The target was a response regulator receiver protein from Desulfonatronovibrionaceae: MARVLIVEDSVFQRTILKRIVQQSGHEAVEAASGREGLRKIDELQPDLILLDLLMPDINGFQVLQVLESKHVKTPVVVVTADVQETTRQKCQEHGVVELVNKPVNDEKMFEVLNNHLGSR

The starting binder was an antibody Fv: VH: EVQLVQSGAEVKKPGASVKVSCKASGYTTTDYPYHWVRQAPGQGLEWIGGIVPENGDTYYRRKFQGRVTMTADTSTSTVYMELSSLRSEDTAVYYCARVLSEGPYLEYPFAYWGQGTLVTVSS VL: DVQVTQSPSSLSASVGDRVTITCRSSQSIPSSSLLHHLSWYLHKPGKAPQLLIYDAILLQSGVPDRFSGSGSGTDFTLTISSLQPEDFATYYCLQQQPGSSTFGQGTKVEIK

Predicted complex (target, then binder):
């Protein structure tokens, strides 16, 4: 059982991701903003971060900027509606381990969680 | 767009009190903490205190403790600062500021500022 | 009691210059902390202060990218990579802790 932090400002999207993480046999922790996300990364030391990019201040790119500046090794999976190629390139530059487009596909997310957390 | 509109300039005598208002315009909610900051002539910015409107918690810089009261009216998205026992050194421009992010924590950065209110204390 | 000291207190510069301002806090933020509650503000006479940088490194929305912040622990830096006419102002850092906020004394950037 791993701890997965979900950083997403939409209650609807957080609820979907929480269900998927729990169905994968992992503990889901929620953050409704980038700032709450950073605080919970400090406090809880999650094993994986699911991160939305499109949030009001602090946004997902700013979360990545902080994590990179502090050399945080926790794998980050970006889950976002932003499909631009420049977004993919920025995520790669920040060491994001995978980018998942919204709307979230359950089977894809199960695969992503398995690949980065090593589940059964 | 977040806008903070403060009440107008005040002229007061030593020993009086002043109450400055700060109204959030349009899109702002009271789910954000607010701070008050002043600048006396020839001086830098000085933090006075802050308020969490959701629960009414207040925090004041020690030198103002006992002379300052901060309140909020959540139904009008307005915060207030009252400074009593005014002295000539309280002559300053007083600013309200709203923090960047929603939540109960005052240590968020001051993202939105009112236009300032000049308070002049003279005999 | 947190004390915050800026250096220099004033400087003269020309348009296009690189400007560096430092801020030292009497209290250190642990190196493992992801949130440095330090922010930078620009202030011009007759205007409200303007947030430039928060959490030591993050650029506020609408602020030009010639502004950048760095540092950790007790020492923080604001850099303006190429000074513009609108950047002549007084700059303040703000160190925050729960229930307490402390401004540096300010750094005045004047035209040479």
């Amino acid at each position: 059982m791993a701890r997965v932090l979900i950083v997403e400002d939409s209650v609807f999207q957080r609820t979907i991701l929480k269900r998927i993480v729990q169905q994968s046999g992992h503990e889901a922790v929620e953050a409704a903003s980038g700032r709450e996300g950073l605080r919970k990364i400090d406090e809880l030391q999650p094993d994986l971060i699911l991160l939305d990019l499109l949030m009001p201040d602090i946004n997902g790119f700013q979360v990545l900027q902080v994590l990179e500046s502090k050399h945080v090794k926790t794998p980050v999976v970006v889950v976002t509606a932003d499909v631009q190629e420049t977004t993919r390139q920025k995520c790669q530059e920040h060491g994001v381990v995978e980018l998942v487009n919204k709307p979230v596909n359950d089977e894809k997310m199960f695969e992503v969680l398995n690949n980065h957390l090593g589940s059964r | 767009e977040v806008q903070l509109v403060q009440s107008g300039a005040e002229v007061k005598k030593p020993g009086a009190s002043v109450k400055v208002s700060c109204k959030a315009s349009g899109y702002t909610t009271t789910d954000y903490p607010y701070h008050w900051v002043r600048q006396a002539p020839g001086q830098g910015l000085e933090w006075i205190g802050g308020i969490v409107p959701e629960n009414g918690d207040t925090y004041y810089r020690r030198k103002f403790q006992g002379r300052v009261t901060m309140t909020a009216d959540t139904s009008t998205s307005t915060v207030y600062m009252e400074l009593s026992s005014l002295r000539s050194e309280d002559t300053a421009v007083y600013y309200c500021a709203r923090v960047l992010s929603e939540g109960p924590y005052l240590e968020y950065p001051f993202a939105y500022w009112g236009q300032g209110t000049l308070v002049t204390v003279s005999s | 009691d947190v004390q915050v000291t800026q250096s220099p207190s004033s400087l003269s510069a020309s348009v296009g210059d690189r400007v560096t301002i430092t801020c030292r806090s009497s209290q250190s933020i642990p190196s493992s902390s992801l949130l440095h509650h330090l922010s930078w503000y620009l202030h011009k006479p007759g205007k409200a202060p303007q947030l430039l940088i928060y959490d030591a490194i993050l650029l506020q929305s609408g602020v030009p990218d010639r502004f950048s912040g760095s540092g950790s622990g007790t020492d923080f830096t604001l850099t303006i990579s190429s000074l513009q006419p609108e950047d002549f102002a007084t700059y303040y850092c703000l160190q925050q802790q729960p229930g307490s906020s402390t401004f540096g004394q300010g750094t005045k950037v004047e035209i040479k």

All structures were computed rather than measured, and the effect of each swap was judged from how a model rated the predicted interface. Numbering runs sequentially along each chain, following no antibody scheme. Binder residues carry VH or VL, and unprefixed residues belong to the target.

The site spanned two helices, one bearing R35, L38, R39, I41 and D42, the other Q62, Q65, V66 and K70, along with loop residues D57 and I58. At the start, CDR-H3 lay against R35, R39 and D57. CDR-L1 reached from the first helix across to K70, while CDR-L2 and framework residue VL Y54 covered I58, Q62, Q65 and V66.

## Trial 1: VL 55

VL D55->E, in CDR-L2, gave a predicted gain over the starting design. The aspartate had no steady partner, whereas the glutamate formed a salt bridge with R35, probably because its extra methylene brought the charge within reach. A backbone hydrogen bond between VL L59 and Q62 dropped out, but the variant became the running best.

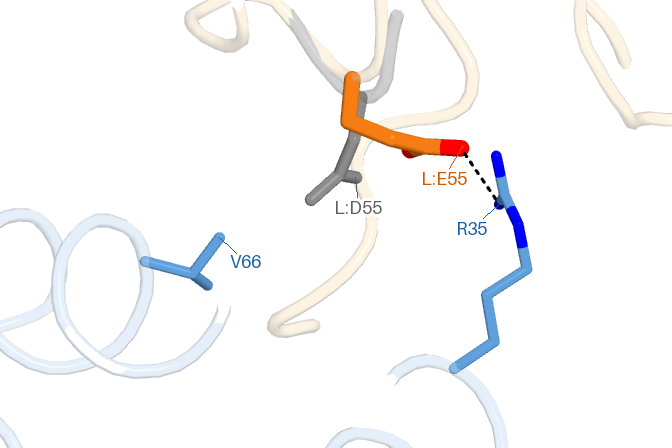
VL D55->E beside R35 and V66, with the old side chain gray, the new one orange and target residues blue. These views use one predicted model apiece and draw its polar contacts as dashes; the text follows the consensus of the predictions, so the two can differ.

## Trial 2: VH 105 and 108

VH Y105->L/Y108->K, in CDR-H3, left the prediction about level. VH Y105 had only grazed R39, and leucine found no lasting contact, while the lysine rested against R35 as VH Y108 had. Elsewhere, VL L35 picked up I58 and V66, and VL S33 lost its backbone hydrogen bond to K70. These shifts may have offset each other, and neither swap was kept.

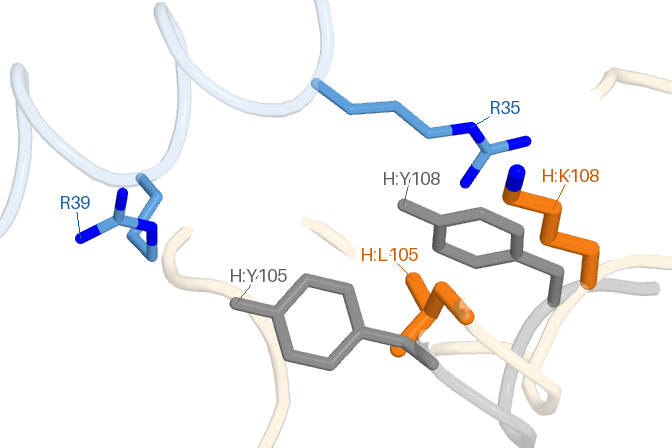
VH Y105->L/Y108->K with target residues R35 and R39.

## Trial 3: VH 105 and 108

VH Y105->W/Y108->Q was computed to be favorable. Where tyrosine had skimmed R39, the broader tryptophan ring lay across R35, E36 and R39. The glutamine preserved the packing against R35 and added a hydrogen bond to it. Nearby, the hydrogen bond from VH S101 to D57 moved to that residue's backbone. Wider coverage and the new polar contact could both have helped, so neither swap could be credited alone. Both were carried forward.

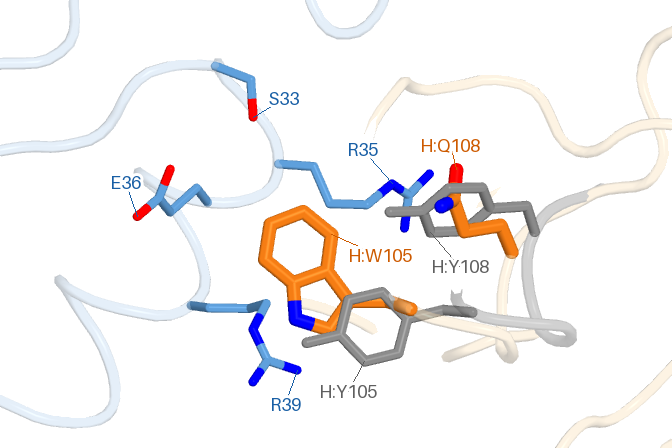
VH Y105->W/Y108->Q with target residues S33, R35, E36 and R39.

## Trial 4: VH 101

VH S101->R, in CDR-H3, produced a large predicted loss. The serine had hydrogen-bonded to R35 and the D57 backbone. The variant could not be placed reliably on the target, so its contacts were unknown, but a long, positive side chain might both crowd this spot and repel R35. Serine stayed.

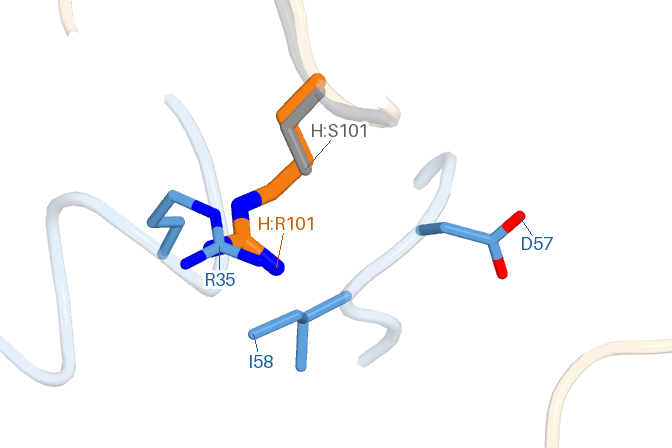
VH S101->R laid onto the earlier design's pose, near R35, D57 and I58.

## Trial 5: VL 36

VL H36->D, in CDR-L1, produced a large predicted gain. Histidine had leaned against K70, and aspartate turned that contact into a salt bridge. Giving the lysine a negative partner apparently far outweighed the loss of a backbone hydrogen bond between VL S31 and K70. The swap joined the running best.

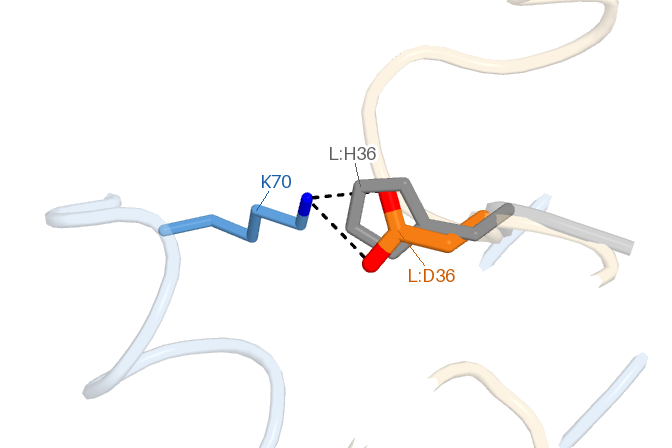
VL H36->D next to the target's K70.

## Trial 6: VL 57

VL I57->V, in CDR-L2, was computed to be unfavorable. The backbone hydrogen bond to Q65 survived, but the packing against Q65 and V66 did not. Valine is branched like isoleucine yet one carbon smaller, and it seemed too short to reach the helix surface. Isoleucine was retained.

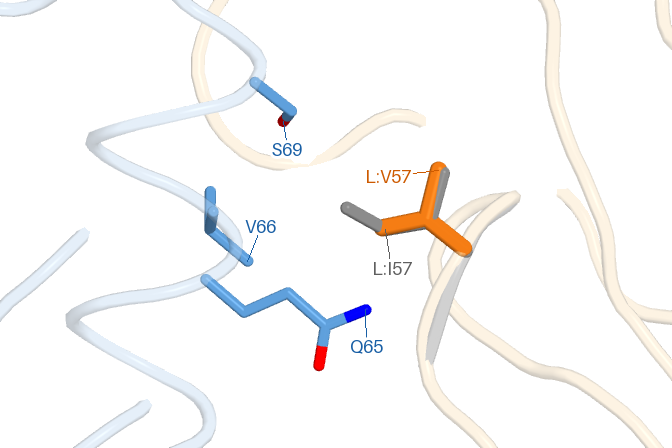
VL I57->V alongside Q65, V66 and S69.

## Trial 7: VL 100

VL S100->T, in CDR-L3, made no appreciable difference to the prediction. Neither residue touched the target consistently, so the added methyl group presumably had nothing to act on. The running best was unchanged.

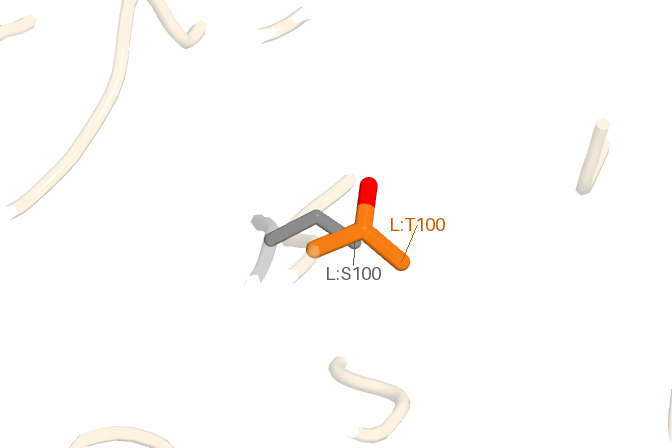
VL S100->T, with no target residue close enough to be drawn.

## Trial 8: VL 35

With VL L35->Q, in CDR-L1, came a large predicted loss. Leucine had sat against L38 and R39. Glutamine held on to L38, left R39 and hydrogen-bonded to R35. Meanwhile, R35 lost its hydrogen bonds with VH S101 and VH Q108 and its packing with VH W105. The polar amide may have disrupted the arrangement around R35 while also weakening a hydrophobic contact. The swap was dropped.

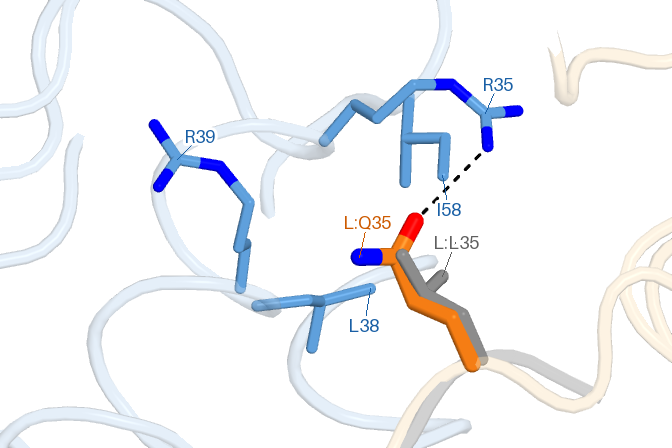
VL L35->Q among R35, L38, R39 and I58.

## Trial 9: VL 33

VL S33->H, in CDR-L1, was computed to be neutral. Serine had only brushed D42 and K70, while histidine made a hydrogen bond to D42. The contacts did not explain why this brought no benefit, although an exposed hydrogen bond often does little more than replace one to water. Serine remained.

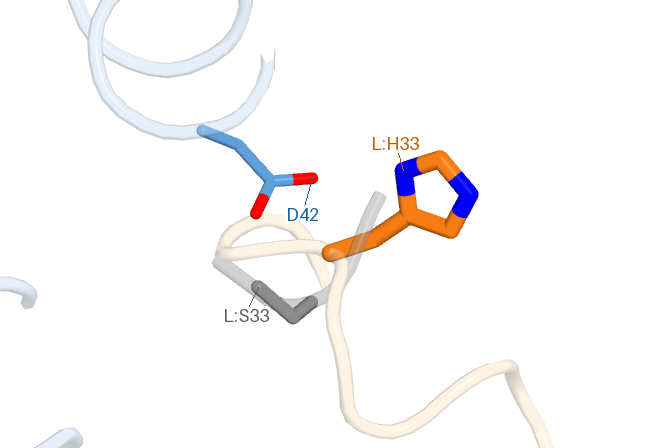
VL S33->H beside the target's D42.

## Trial 10: VL 34 and 35

VL L34->G/L35->P was computed to be strongly unfavorable. VL L34 had nestled among L38, I41, D42 and K70, with VL L35 covering L38 and R39. Without the two leucines, the model found no trustworthy placement for the binder. Glycine removes a side chain and proline restricts the backbone, so lost hydrophobic surface and a reshaped CDR-L1 were both plausible causes. The effects could not be separated, and the pair was set aside.

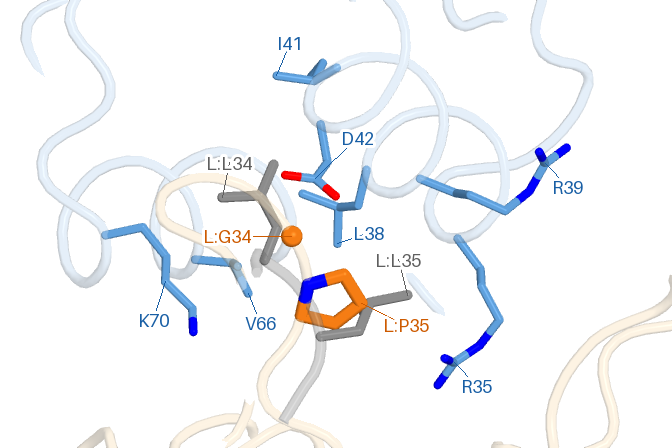
VL L34->G/L35->P with R35, L38, R39, I41, D42, V66 and K70.

## Trial 11: VH 101

VH S101->H led to a large predicted loss. Histidine kept the hydrogen bond to the D57 backbone and pressed against that residue, but gave up serine's hydrogen bond and packing with R35. VH W105 also came away from E36 and R39, and VH Q108 stopped hydrogen-bonding to R35, though VL L35 gained contact with I58. The ring probably needed more room than the loop could give without shifting. It was not kept.

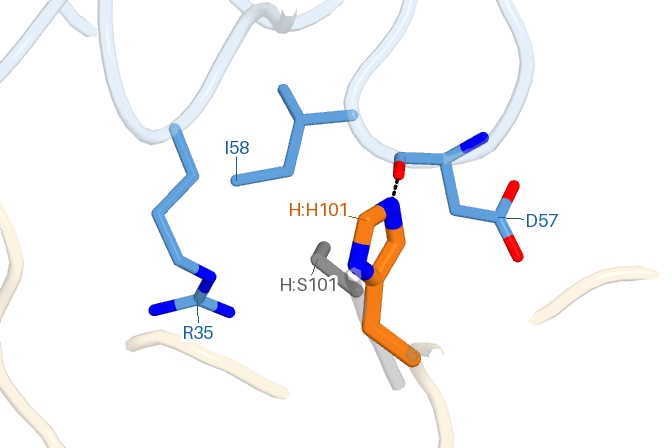
VH S101->H near R35, D57 and I58.

## Trial 12: VH 108 and 109

For VH Q108->Y/P109->D, the result was a predicted loss. The restored tyrosine had no stable contact, where glutamine had both bonded to and lain against R35. The aspartate replaced proline's glancing touch on R35 with a salt bridge, and VH E107 formed another. However, VH W105 lost its hold on R35, E36 and R39, which may have cost more than the charge pairs returned. Neither swap could be blamed alone, and neither was carried forward.

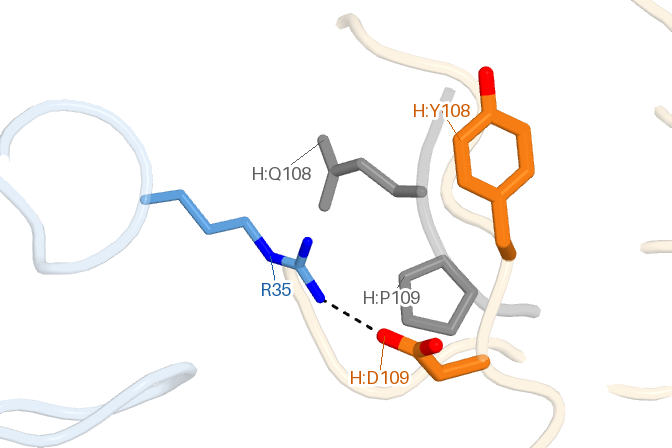
VH Q108->Y/P109->D around the target's R35.

## Trial 13: VL 36 and 58

VL D36->W/L58->Q brought a large predicted loss. The pair removed the aspartate that bridged to K70 and the CDR-L2 leucine that lay over I58, Q62, Q65 and V66. No dependable pose emerged, so new contacts could not be read. Losing the charge pair, the hydrophobic cover or both could have been responsible. The running best stood.

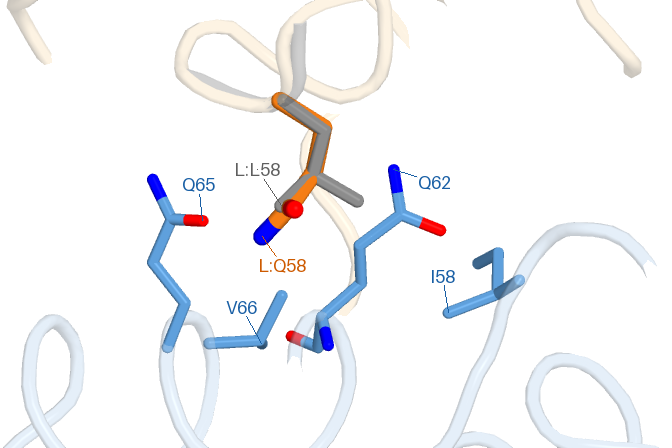
VL L58->Q laid onto the earlier design's pose, with I58, Q62, Q65 and V66.

## Trial 14: VL 32

After VL S32->F, in CDR-L1, the prediction was essentially unchanged. Both side chains made only marginal contact with D42. The position appeared to lie at the rim of the interface, where a large ring fitted but added little. The swap was not adopted.

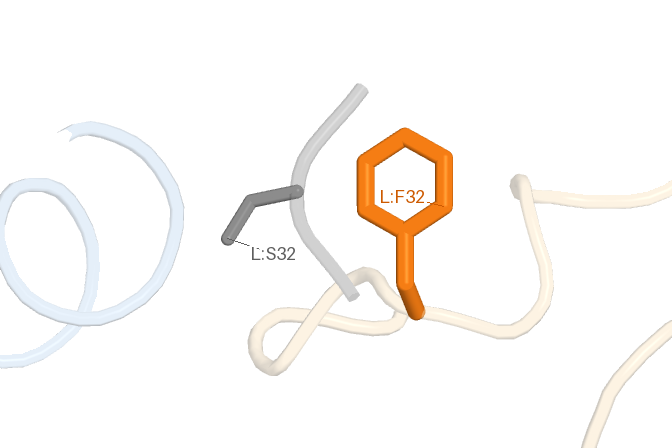
VL S32->F, with the old binder laid onto the new pose and no target residue near enough to be drawn.

## Trial 15: VL 55

VL E55->D, a return to the starting residue, was computed to be unfavorable. In this background aspartate did form a salt bridge with R35, as glutamate had, so the contacts alone did not account for the loss. The longer side chain may have met the arginine with better geometry. The preference agreed with trial 1, and glutamate stayed.

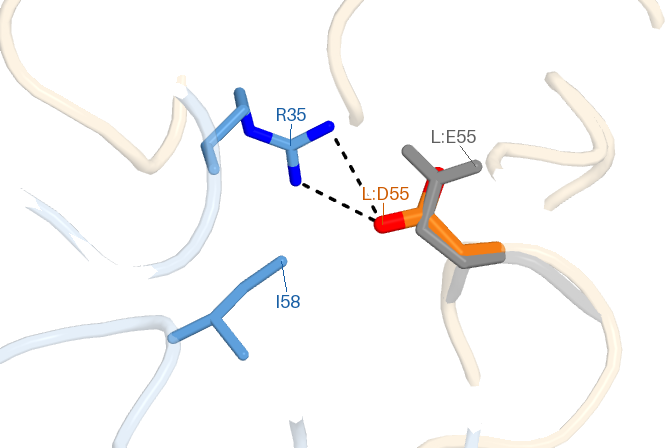
VL E55->D with target residues R35 and I58.

## Trial 16: VH 101

VH S101->F resulted in a predicted loss. Phenylalanine settled against I58 in place of serine's contacts with R35 and the D57 backbone. As with histidine, VH W105 lost E36 and R39, and VH Q108 lost its hydrogen bond to R35. New packing between VL S33 and R39 did not compensate, and serine was kept. All the replacements tried here were larger than serine, suggesting limited room, though size alone did not explain why phenylalanine cost less than histidine or arginine.

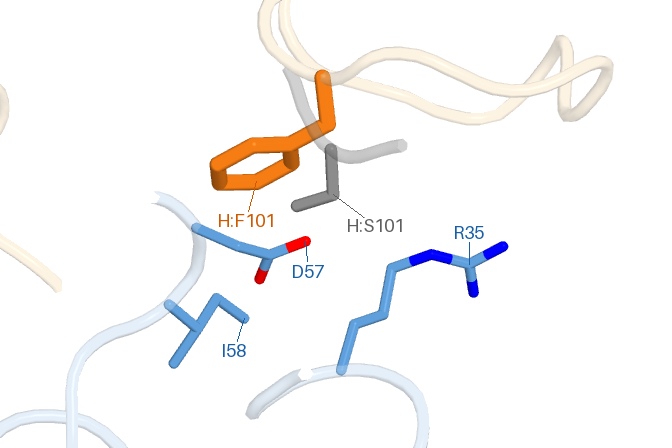
VH S101->F near R35, D57 and I58.

## The overall best

The best design combined VH Y105->W/Y108->Q with VL H36->D/D55->E, for a large predicted gain over the start and a confidently modelled interface.

Its sequence was: VH: EVQLVQSGAEVKKPGASVKVSCKASGYTTTDYPYHWVRQAPGQGLEWIGGIVPENGDTYYRRKFQGRVTMTADTSTSTVYMELSSLRSEDTAVYYCARVLSEGPWLEQPFAYWGQGTLVTVSS VL: DVQVTQSPSSLSASVGDRVTITCRSSQSIPSSSLLDHLSWYLHKPGKAPQLLIYEAILLQSGVPDRFSGSGSGTDFTLTISSLQPEDFATYYCLQQQPGSSTFGQGTKVEIK

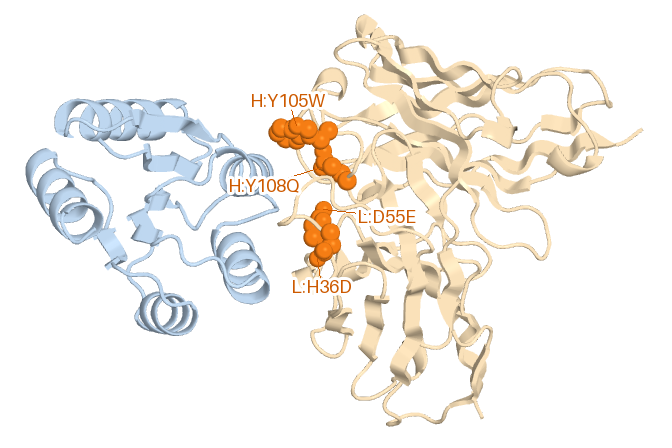
The whole final complex, with the target pale blue, the binder pale orange and the side chains that differ from the start as orange spheres.

## What the target wants

The predictions favored acidic partners for two of the target's basic residues: aspartate at VL 36 for K70, and glutamate rather than aspartate at VL 55 for R35. Around R35 they also favored a small hydrogen-bonding serine at VH 101, and the combination of a broad tryptophan at VH 105 with a polar glutamine at VH 108.

Along the helices, they favored full-sized aliphatic side chains: VL L34 and VL L35 around L38, and VL I57 and VL L58 over Q65 and V66. Single swaps supported this for VL 35 and VL 57, whereas VL 34 and VL 58 were changed only in pairs. VH L100, VL Y54 and VL L59 completed the modelled interface but were never varied.

The predictions argued against bulk at VH 101, a polar residue at VL 35 and a shorter one at VL 57. New bonds to R35 did not pay when existing CDR-H3 contacts were lost with them, and the swaps tried at VL 32, VL 33 and VL 100 made little computed difference.